# A nanobody against a Ruminococcus DUF1492 protein

The target is a DUF1492 domain-containing protein from Ruminococcus, possibly a single domain of it. Its site is mostly helical, taking in the stretches around His13 to Lys24 and Glu62 to Glu80, along with Asp100 and the loop that follows.

Target sequence: MTKEELRRYGSIHRELADIARRLKALEENKGCHGMAYGDTPHQRGEPLSEAQRYVEKKDALERLYKKKQCDLLEEQTKIEDAIDSLPPDLRRLMRYRYIDCMTCEQVCVEMPCSWGSFHNWHREALAEIEKFV

Starting nanobody: EVQLVESGGGLVKPGGSLRLSCAASGFTFFPVQEAWFRQAPGKEREFVSKINLAGRTEYADSVKGRFTISRDNAKNSLYLQMNSLRAEDTAVYYCARYISYYGDEIFIWGQGTLVTVSS

Predicted structure:
């Protein structure tokens, strides 16, 4: 497994985080626009078209989220398979770093380990998984 | 609108068992991480257990061996089996769905279910 394959997982994870943030923001702003079906006077405004745009935006983001979540699970399985042969400590380090998407500082706290040990173990783990097909 | 609803809390004697459930509505997708947290009166909310998309589980040391997290994707539901309950397990239990990406975290929280462990 190459660094490029590891980066693919991180890229998809970032996309999921971005979509989740957008969905949360959309739901938080829903009440601010105060849309009502059927009860709204039909003068010049079209409250139904605003409600329709909200529903369409939400549905599109949810569909994109579903697609990216499936892609993430596929990539996560590849990483798990590649690290399965590593010694337990290296396997834990790689899960924290690449599956849990922790910073190097966060990994050092969670192991625990020094920065020096992290660097050496991380390099060793990367070299070993590059042999995995 | 995403809503997480916990159920299964209640009063139980020490040594007893409870099973908590968390059903999601409004948001139909599974997040990257699903978790249980708890908050005892006058304390900060603390981590209990989590499960990722691939099914890898983690537990706080205080519950390891007694609690089991599980998930049913078809029912869009998360569970916590709590065995050998102790008085210190008394808390409001919250389910959460969240994404964590290099220090950035986006949480969706349930409203909580009370678990009381007393004689």
């Amino acid at each position: 497994m190459t660094k490029e394959e590891l980066r693919r997982y991180g890229s998809i994870h970032r996309e999921l985080a971005d979509i989740a943030r957008r969905l949360k923001a959309l739901e938080e702003n829903k009440g601010c626009h105060g849309m009502a079906y059927g009860d709204t006077p039909h003068q010049r405004g079209e409250p139904l078209s605003e409600a329709q745009r909200y529903v369409e935006k939400k549905d599109a983001l949810e569909r994109l989220y579903k697609k990216k979540q499936c892609d993430l699970l596929e990539e996560q399985t590849k990483i798990e398979d590649a690290i399965d042969s590593l010694p337990p400590d290296l396997r834990r380090l790689m899960r924290y770093r690449y599956i849990d998407c922790m910073t190097c500082e966060q990994v050092c706290v969670e192991m625990p380990c020094s920065w020096g040990s992290f660097h050496n173990w991380h390099r060793e783990a990367l070299a070993e998984i590059e042999k995995f097909v | 609108e995403v809503q997480l609803v916990e159920s299964g809390g209640g009063l139980v004697k020490p040594g007893g068992s409870l099973r908590l459930s968390c059903a999601a509505s409004g948001f139909t997708f599974f997040p990257v991480q699903e978790a249980w947290f708890r908050q005892a009166p006058g304390k900060e909310r603390e981590f209990v257990s989590k499960i990722n998309l691939a099914g890898r589980t983690e537990y706080a040391d205080s519950v390891k061996g007694r609690f089991t997290i599980s998930r049913d994707n078809a029912k869009n539901s998360l569970y916590l089996q709590m065995n050998s309950l102790r008085a210190e397990d008394t808390a409001v239990y919250y389910c959460a769905r969240y994404i964590s990406y290099y220090g950035d975290e986006i949480f969706i929280w349930g409203q909580g279910t009370l678990v009381t462990v007393s004689s």

All structures and binding effects here are computed, and would need testing at the bench. Each mutant is built on and compared with the reference, the best design so far. Substitutions are always in the binder, and numbering is sequential along each chain.

## CDR1 and CDR3 along the helices

Once tyrosine in place of Phe27, glutamine in place of Asn52 and leucine in place of Ile99 are introduced, the predicted interaction weakens. In the reference, Phe27 rests against target Leu23, Glu62 and Tyr65, Ile99 meets target Ala17 and Tyr65, and Asn52 is peripheral. The mutant has no reliable placement to show which change matters.

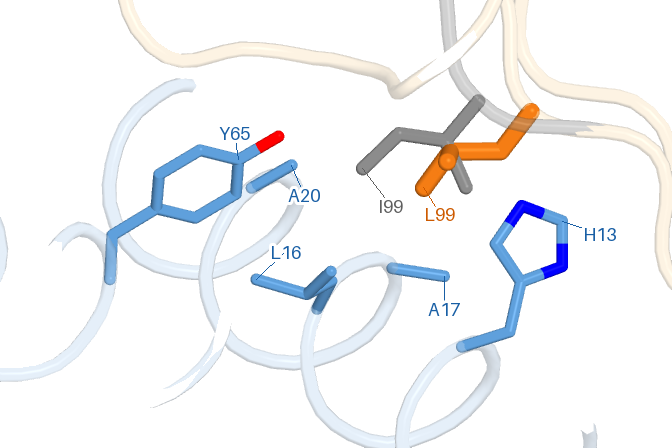
Leucine in place of Ile99 near target Ala17 and Tyr65, with the old side chain gray, the new orange and target residues blue. Dashes in these pictures mark polar contacts in a single prediction; the text follows the consensus of the predictions, so the two can differ.

Tyrosine in place of Phe29 with glutamine in place of Ser100 is computed to enhance affinity, and this mutant becomes the reference. Either ring at position 29 lies against target Tyr65. Position 100 trades a backbone hydrogen bond to target His13 for a hydrogen bond to target Gln106, plausibly through glutamine's longer reach. Binder Tyr102 also gains contact with target Arg97.

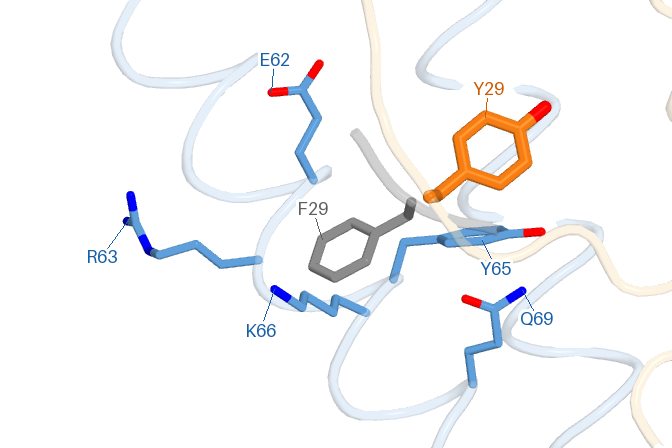
Tyrosine in place of Phe29, beside target Glu62, Tyr65 and Lys66.

Aspartate in place of Val32, serine in place of Tyr101 and valine in place of Ile106 are predicted to strongly disfavor complex formation. No dependable arrangement emerges. The substitutions put a charge near target Leu16 and Leu72 while shrinking two side chains that cover the target helix from His13 to Lys24, and their effects cannot be separated here.

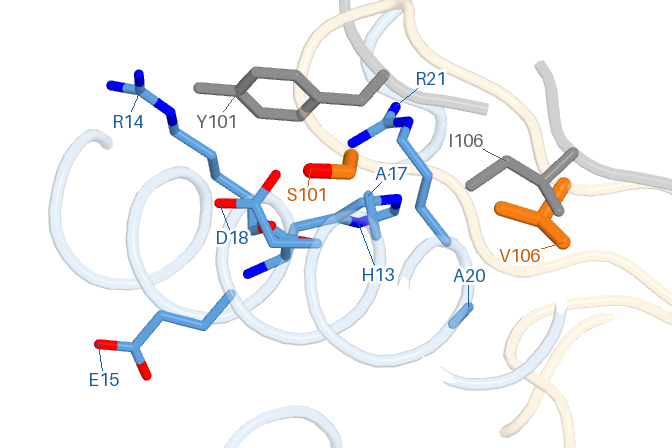
Serine in place of Tyr101 and valine in place of Ile106, overlaid on the reference pose near target His13 and Arg21.

The mutant with aspartate in place of Gln33, glutamine in place of Tyr101 and isoleucine in place of Phe107 is expected to bind far less strongly than the reference. Gln33 hydrogen-bonds to target Asp100, which could repel an aspartate. Tyr101's ring against target His13, Arg14 and Cys101 also goes, whereas Phe107 only grazes target Lys24. The new contacts are uncertain.

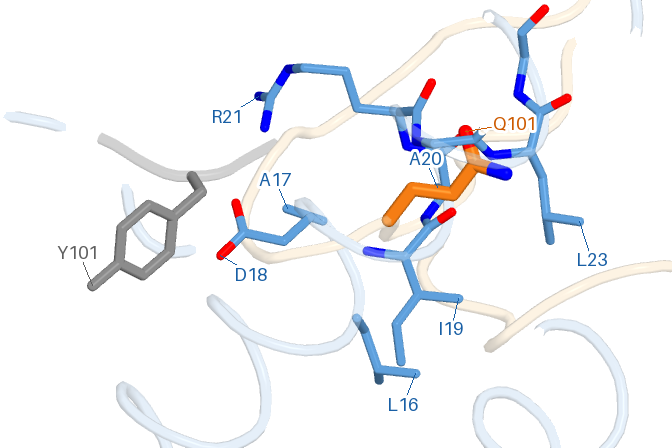
Glutamine in place of Tyr101, overlaid on the reference pose with target Leu16 through Lys24.

With lysine in place of Phe27, valine in place of Leu53 and phenylalanine in place of Gln100, the modelled interaction weakens sharply and its geometry is unresolved. Lysine lacks the ring that meets target Leu23 and Tyr65, valine has less reach toward target Leu72 and Leu73, and phenylalanine cannot keep the hydrogen bond to target Gln106. Any of these could contribute.

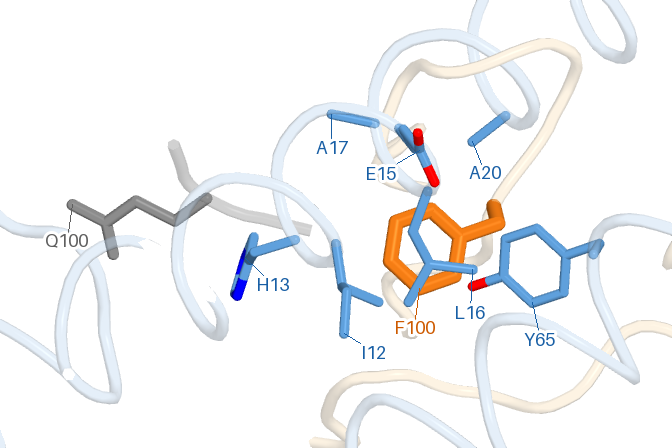
Phenylalanine in place of Gln100, overlaid on the reference pose near target His13 and Leu16.

## The CDR2 tip and CDR3

Leucine in place of Ala54 with serine in place of Tyr101 is computed to be roughly affinity-neutral, so the reference stays. Leucine reaches target Leu73, Gln76 and Glu80, where alanine makes little contact. Serine replaces the ring's packing with a hydrogen bond to target His13, and binder Tyr102 loses target Arg97. Gains and losses may cancel.

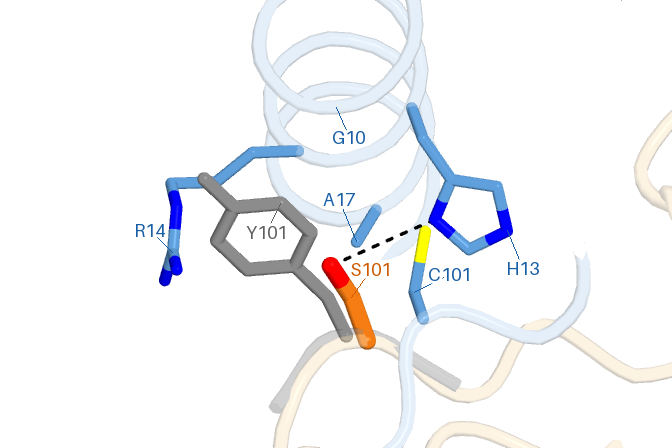
Serine in place of Tyr101, near target His13, Arg14 and Cys101.

Leucine in place of Ala54 with serine in place of Gln100 is predicted to disfavor complex formation. Leucine again meets target Leu73 and Gln76, while position 100 gives up target Gln106 and resumes its backbone bond to target His13. This suggests, without isolating it, that glutamine suits the position better than serine.

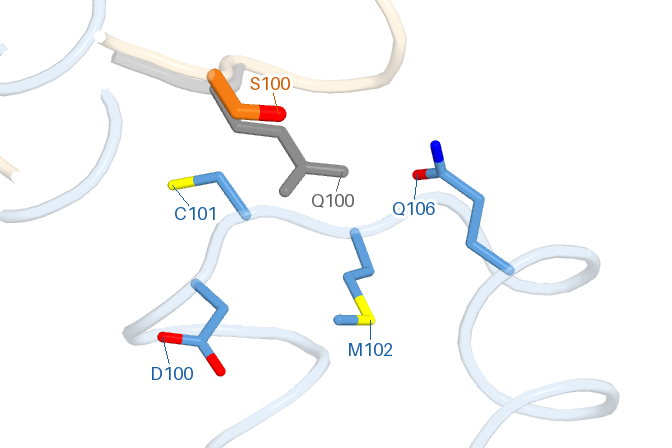
Serine in place of Gln100, near target Asp100 and Gln106.

The mutant with leucine in place of Ala54, serine in place of Tyr101 and valine in place of Ile106 is expected to bind more strongly, and all three carry forward. Leu54 covers target Leu73 and Gln76, and Ser101 bonds to target His13 and leans on target Arg14. Only Val106 distinguishes this from the neutral mutant above, so it helps in this setting. It retains target Ala20 and Arg21 while binder Phe107 gains a backbone hydrogen bond to target Lys24, perhaps because a smaller side chain lets the loop settle.

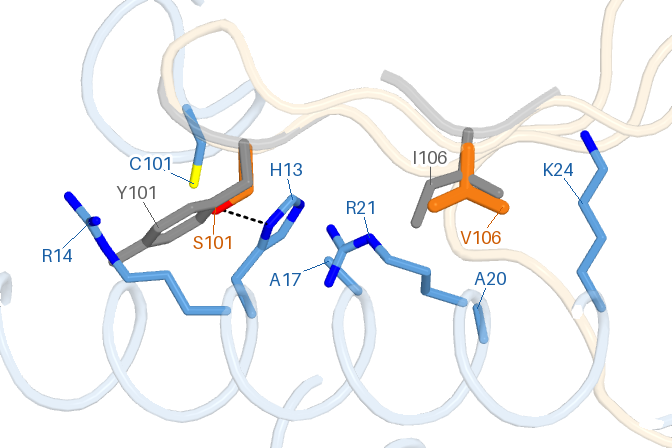
Serine in place of Tyr101 and valine in place of Ile106, along target His13, Arg14, Ala20 and Arg21.

## Around target His13 and the charged rim

Once histidine in place of Gln33 and proline in place of Ser101 are introduced, the predicted interaction weakens. Hydrogen bonds to target Asp100 and His13, respectively, disappear. Proline fits against target His13, Arg14 and Ala17, but it cannot donate a hydrogen bond and may constrain the loop.

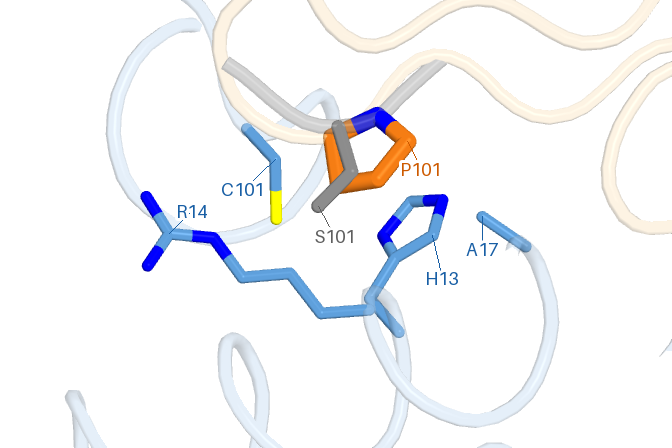
Proline in place of Ser101, beside target His13, Arg14 and Ala17.

Tyrosine in place of Pro31 with lysine in place of Arg56 is computed to be about affinity-neutral, and neither is kept. Position 31 bonds to target Gln69 through its backbone with either side chain. Lysine still touches target Glu80 but loses both the salt bridge to it and the close approach to positively charged target Arg95, possibly an even trade.

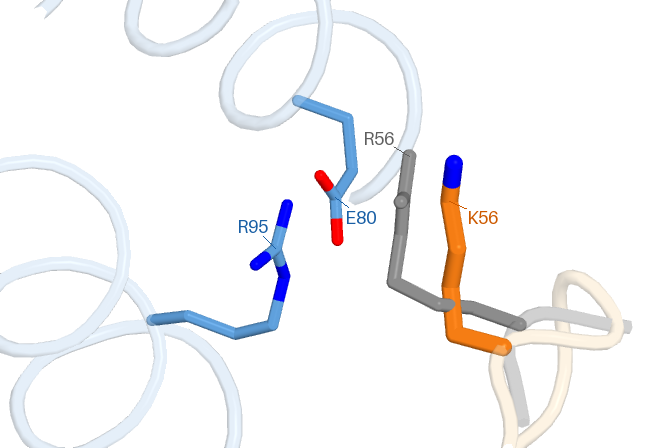
Lysine in place of Arg56, with target Glu80 and Arg95.

Glutamate in place of Val32 and isoleucine in place of Ser101 are predicted to strongly disfavor the complex. Position 32 shifts from target Leu72 to target His13, and isoleucine contacts that histidine without serine's hydrogen bond. Binder Pro31 also loses its bond to target Gln69, and binder Arg56 its salt bridge, suggesting that the larger pair displaces neighboring loops.

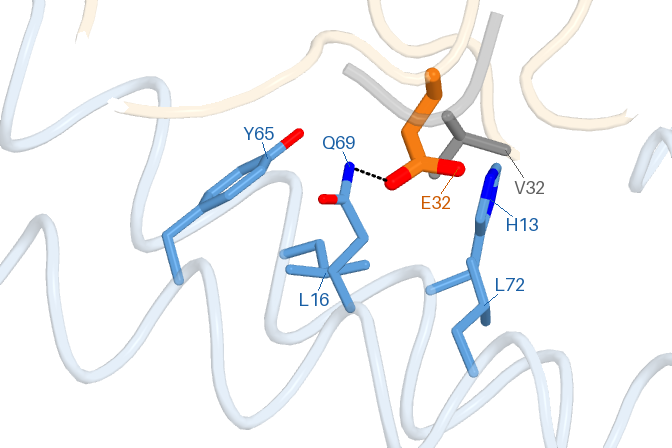
Glutamate in place of Val32, near target His13, Leu16 and Leu72.

The mutant with threonine in place of Asn52 and asparagine in place of Ile99 is expected to bind far less strongly, and cannot be placed with confidence. Asn52 only brushes target Gln76, whereas Ile99 sits against target His13, Leu16 and Ala17. A polar amide on that largely nonpolar patch is a plausible cause, though it is not tested alone.

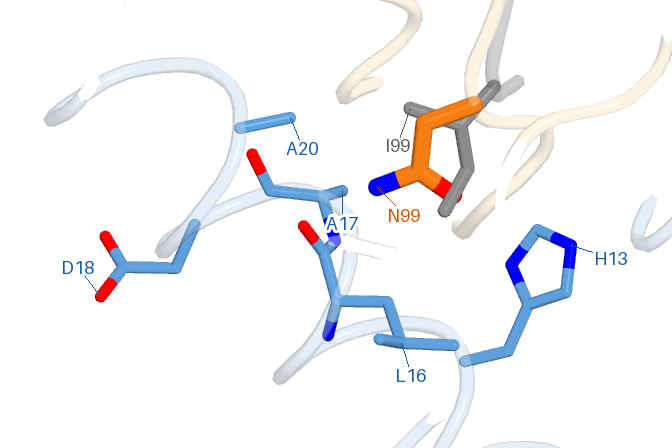
Asparagine in place of Ile99, overlaid on the reference pose near target His13, Leu16 and Ala17.

With lysine in place of Gly26, arginine in place of Phe30 and glycine in place of Ser101, the modelled interaction weakens greatly, leaving no trustworthy structure. Lysine adds positive charge near target Lys58, arginine replaces a ring resting on target Gln69, and glycine removes the hydroxyl beside target His13.

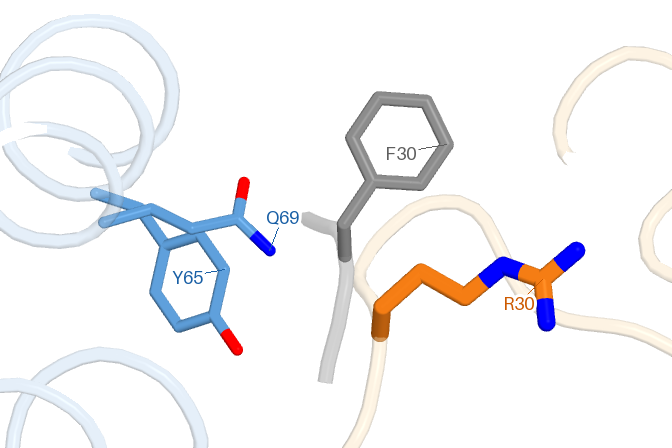
Arginine in place of Phe30, with target Tyr65 and Gln69.

## CDR3 at the target loop

Asparagine in place of Gln100, tryptophan in place of Tyr102 and leucine in place of Asp104 are together computed to reduce affinity. Position 100 stays marginal and leucine gains target Ala17. Tryptophan still hydrogen-bonds to target Cys101, but tyrosine's backbone-to-backbone pairing with that residue is lost, which may outweigh the added packing.

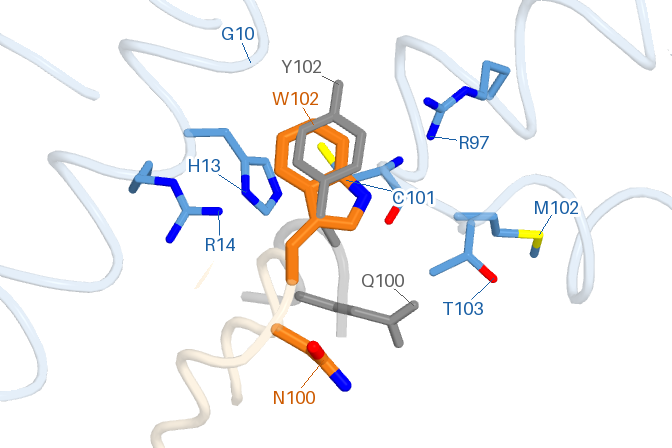
Tryptophan in place of Tyr102 and asparagine in place of Gln100, near target His13, Arg14 and Cys101.

Isoleucine in place of Val32, phenylalanine in place of Leu54 and leucine in place of Tyr102 are predicted to strongly disfavor complex formation. Extra bulk could crowd target Leu72 and Leu73, and Leu102 lacks the ring lying against target Arg14, Cys101 and Met102. Without a reliable structure, both explanations remain tentative.

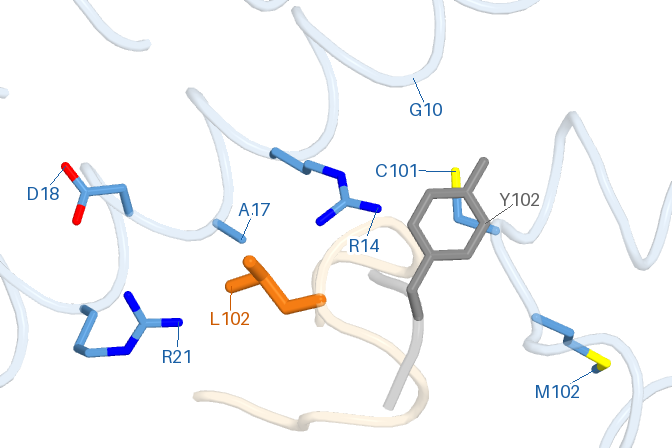
Leucine in place of Tyr102, overlaid on the reference pose near target Arg14, Cys101 and Met102.

## CDR1 and CDR2 around target Gln69

The mutant with aspartate in place of Val32 and histidine in place of Gln33 is expected to bind more strongly, and becomes the reference. Aspartate leaves target Leu72 to hydrogen-bond with target His13. That may compensate for the bonds lost between position 33 and target Asp100, and between the CDR1 backbone and target Gln69. Both substitutions appear in earlier, poorer mutants, so their value seems to depend on their neighbors.

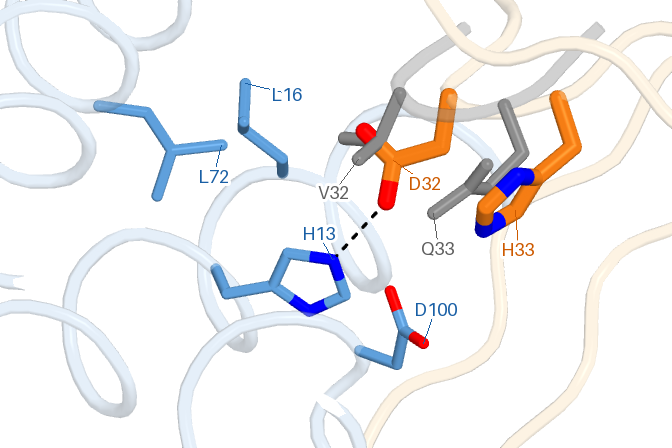
Aspartate in place of Val32 and histidine in place of Gln33, near target His13, Leu72 and Asp100.

Once threonine in place of Gly26 and asparagine in place of Leu53 are introduced, the predicted interaction weakens. Position 26 still only skims target Lys58. Asparagine keeps target Leu73 and bonds to target Gln76 but loses target Gln69, so leucine's nonpolar packing may be worth more than the new bond.

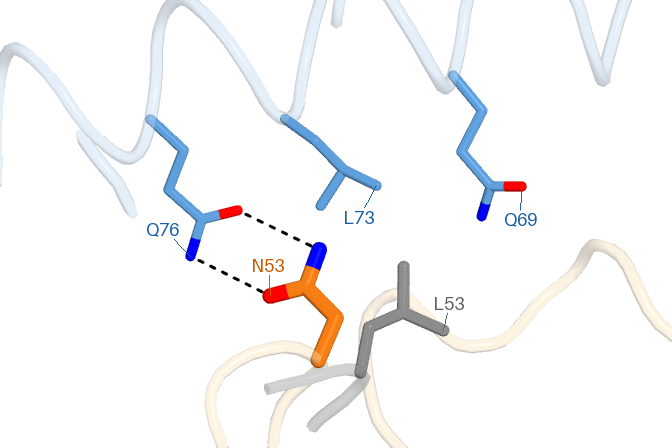
Asparagine in place of Leu53, beside target Gln69, Leu73 and Gln76.

Glutamine in place of both Phe30 and Glu34 is computed to enhance affinity, and both are kept. Position 30 leaves target Ala20 and switches its backbone bond from target Tyr65 to Gln69. Binder Glu1 and Gly26 gain backbone bonds to target Tyr54 and Lys58, respectively, and binder Val2 meets target Glu27. Position 34 has no stable contact either way, so contacts do not explain its role.

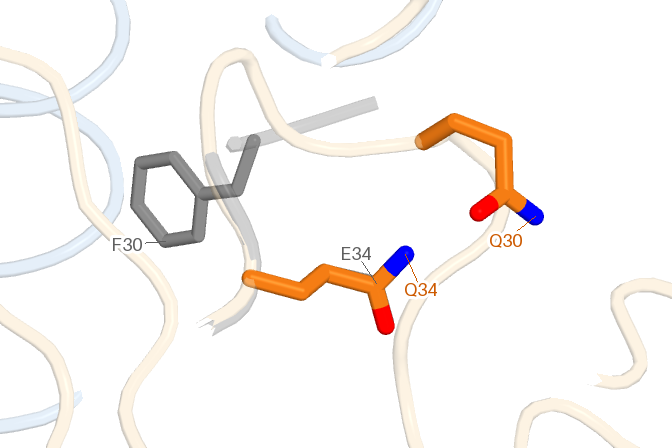
Glutamine in place of Phe30 and Glu34, with the previous binder overlaid on the new pose and no target residue close enough to draw.

## The whole interface

This last mutant is the best overall, with a confidently modelled interface and far better predicted binding than the start.

Final nanobody: EVQLVESGGGLVKPGGSLRLSCAASGFTYQPDHQAWFRQAPGKEREFVSKINLLGRTEYADSVKGRFTISRDNAKNSLYLQMNSLRAEDTAVYYCARYIQSYGDEVFIWGQGTLVTVSS

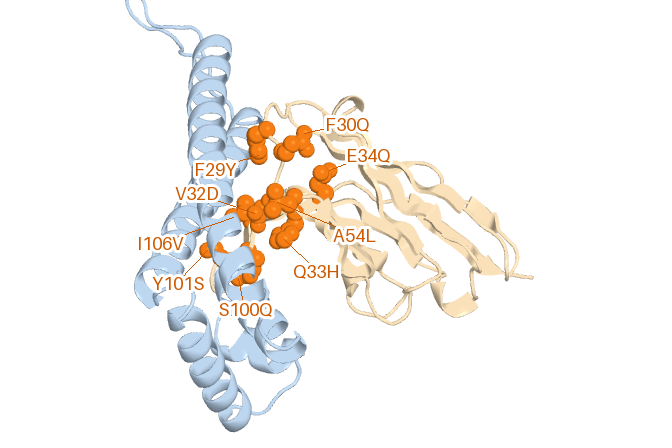
The final complex, with the target pale blue, the binder pale orange and side chains that differ from the start as orange spheres.

The predictions favor small hydrogen-bonding partners for target His13, here binder Asp32 and Ser101, surrounded by nonpolar packing. Binder Ile99 and Val106 supply aliphatic side chains along that helix, while binder Leu53 and Leu54 cover target Leu73. Aromatic binder Tyr29 lies against target Tyr65, and binder Tyr102 pairs backbones with target Cys101. The favored CDR1 includes glutamines at 30 and 34 and makes backbone bonds to target Lys58, Glu62 and Gln69.

The predictions lean against asparagine at binder positions 53 and 99, proline, isoleucine or glycine at 101, and replacing the binder's Phe27 or Tyr102. These preferences come from combined substitutions, so each may depend on its surroundings.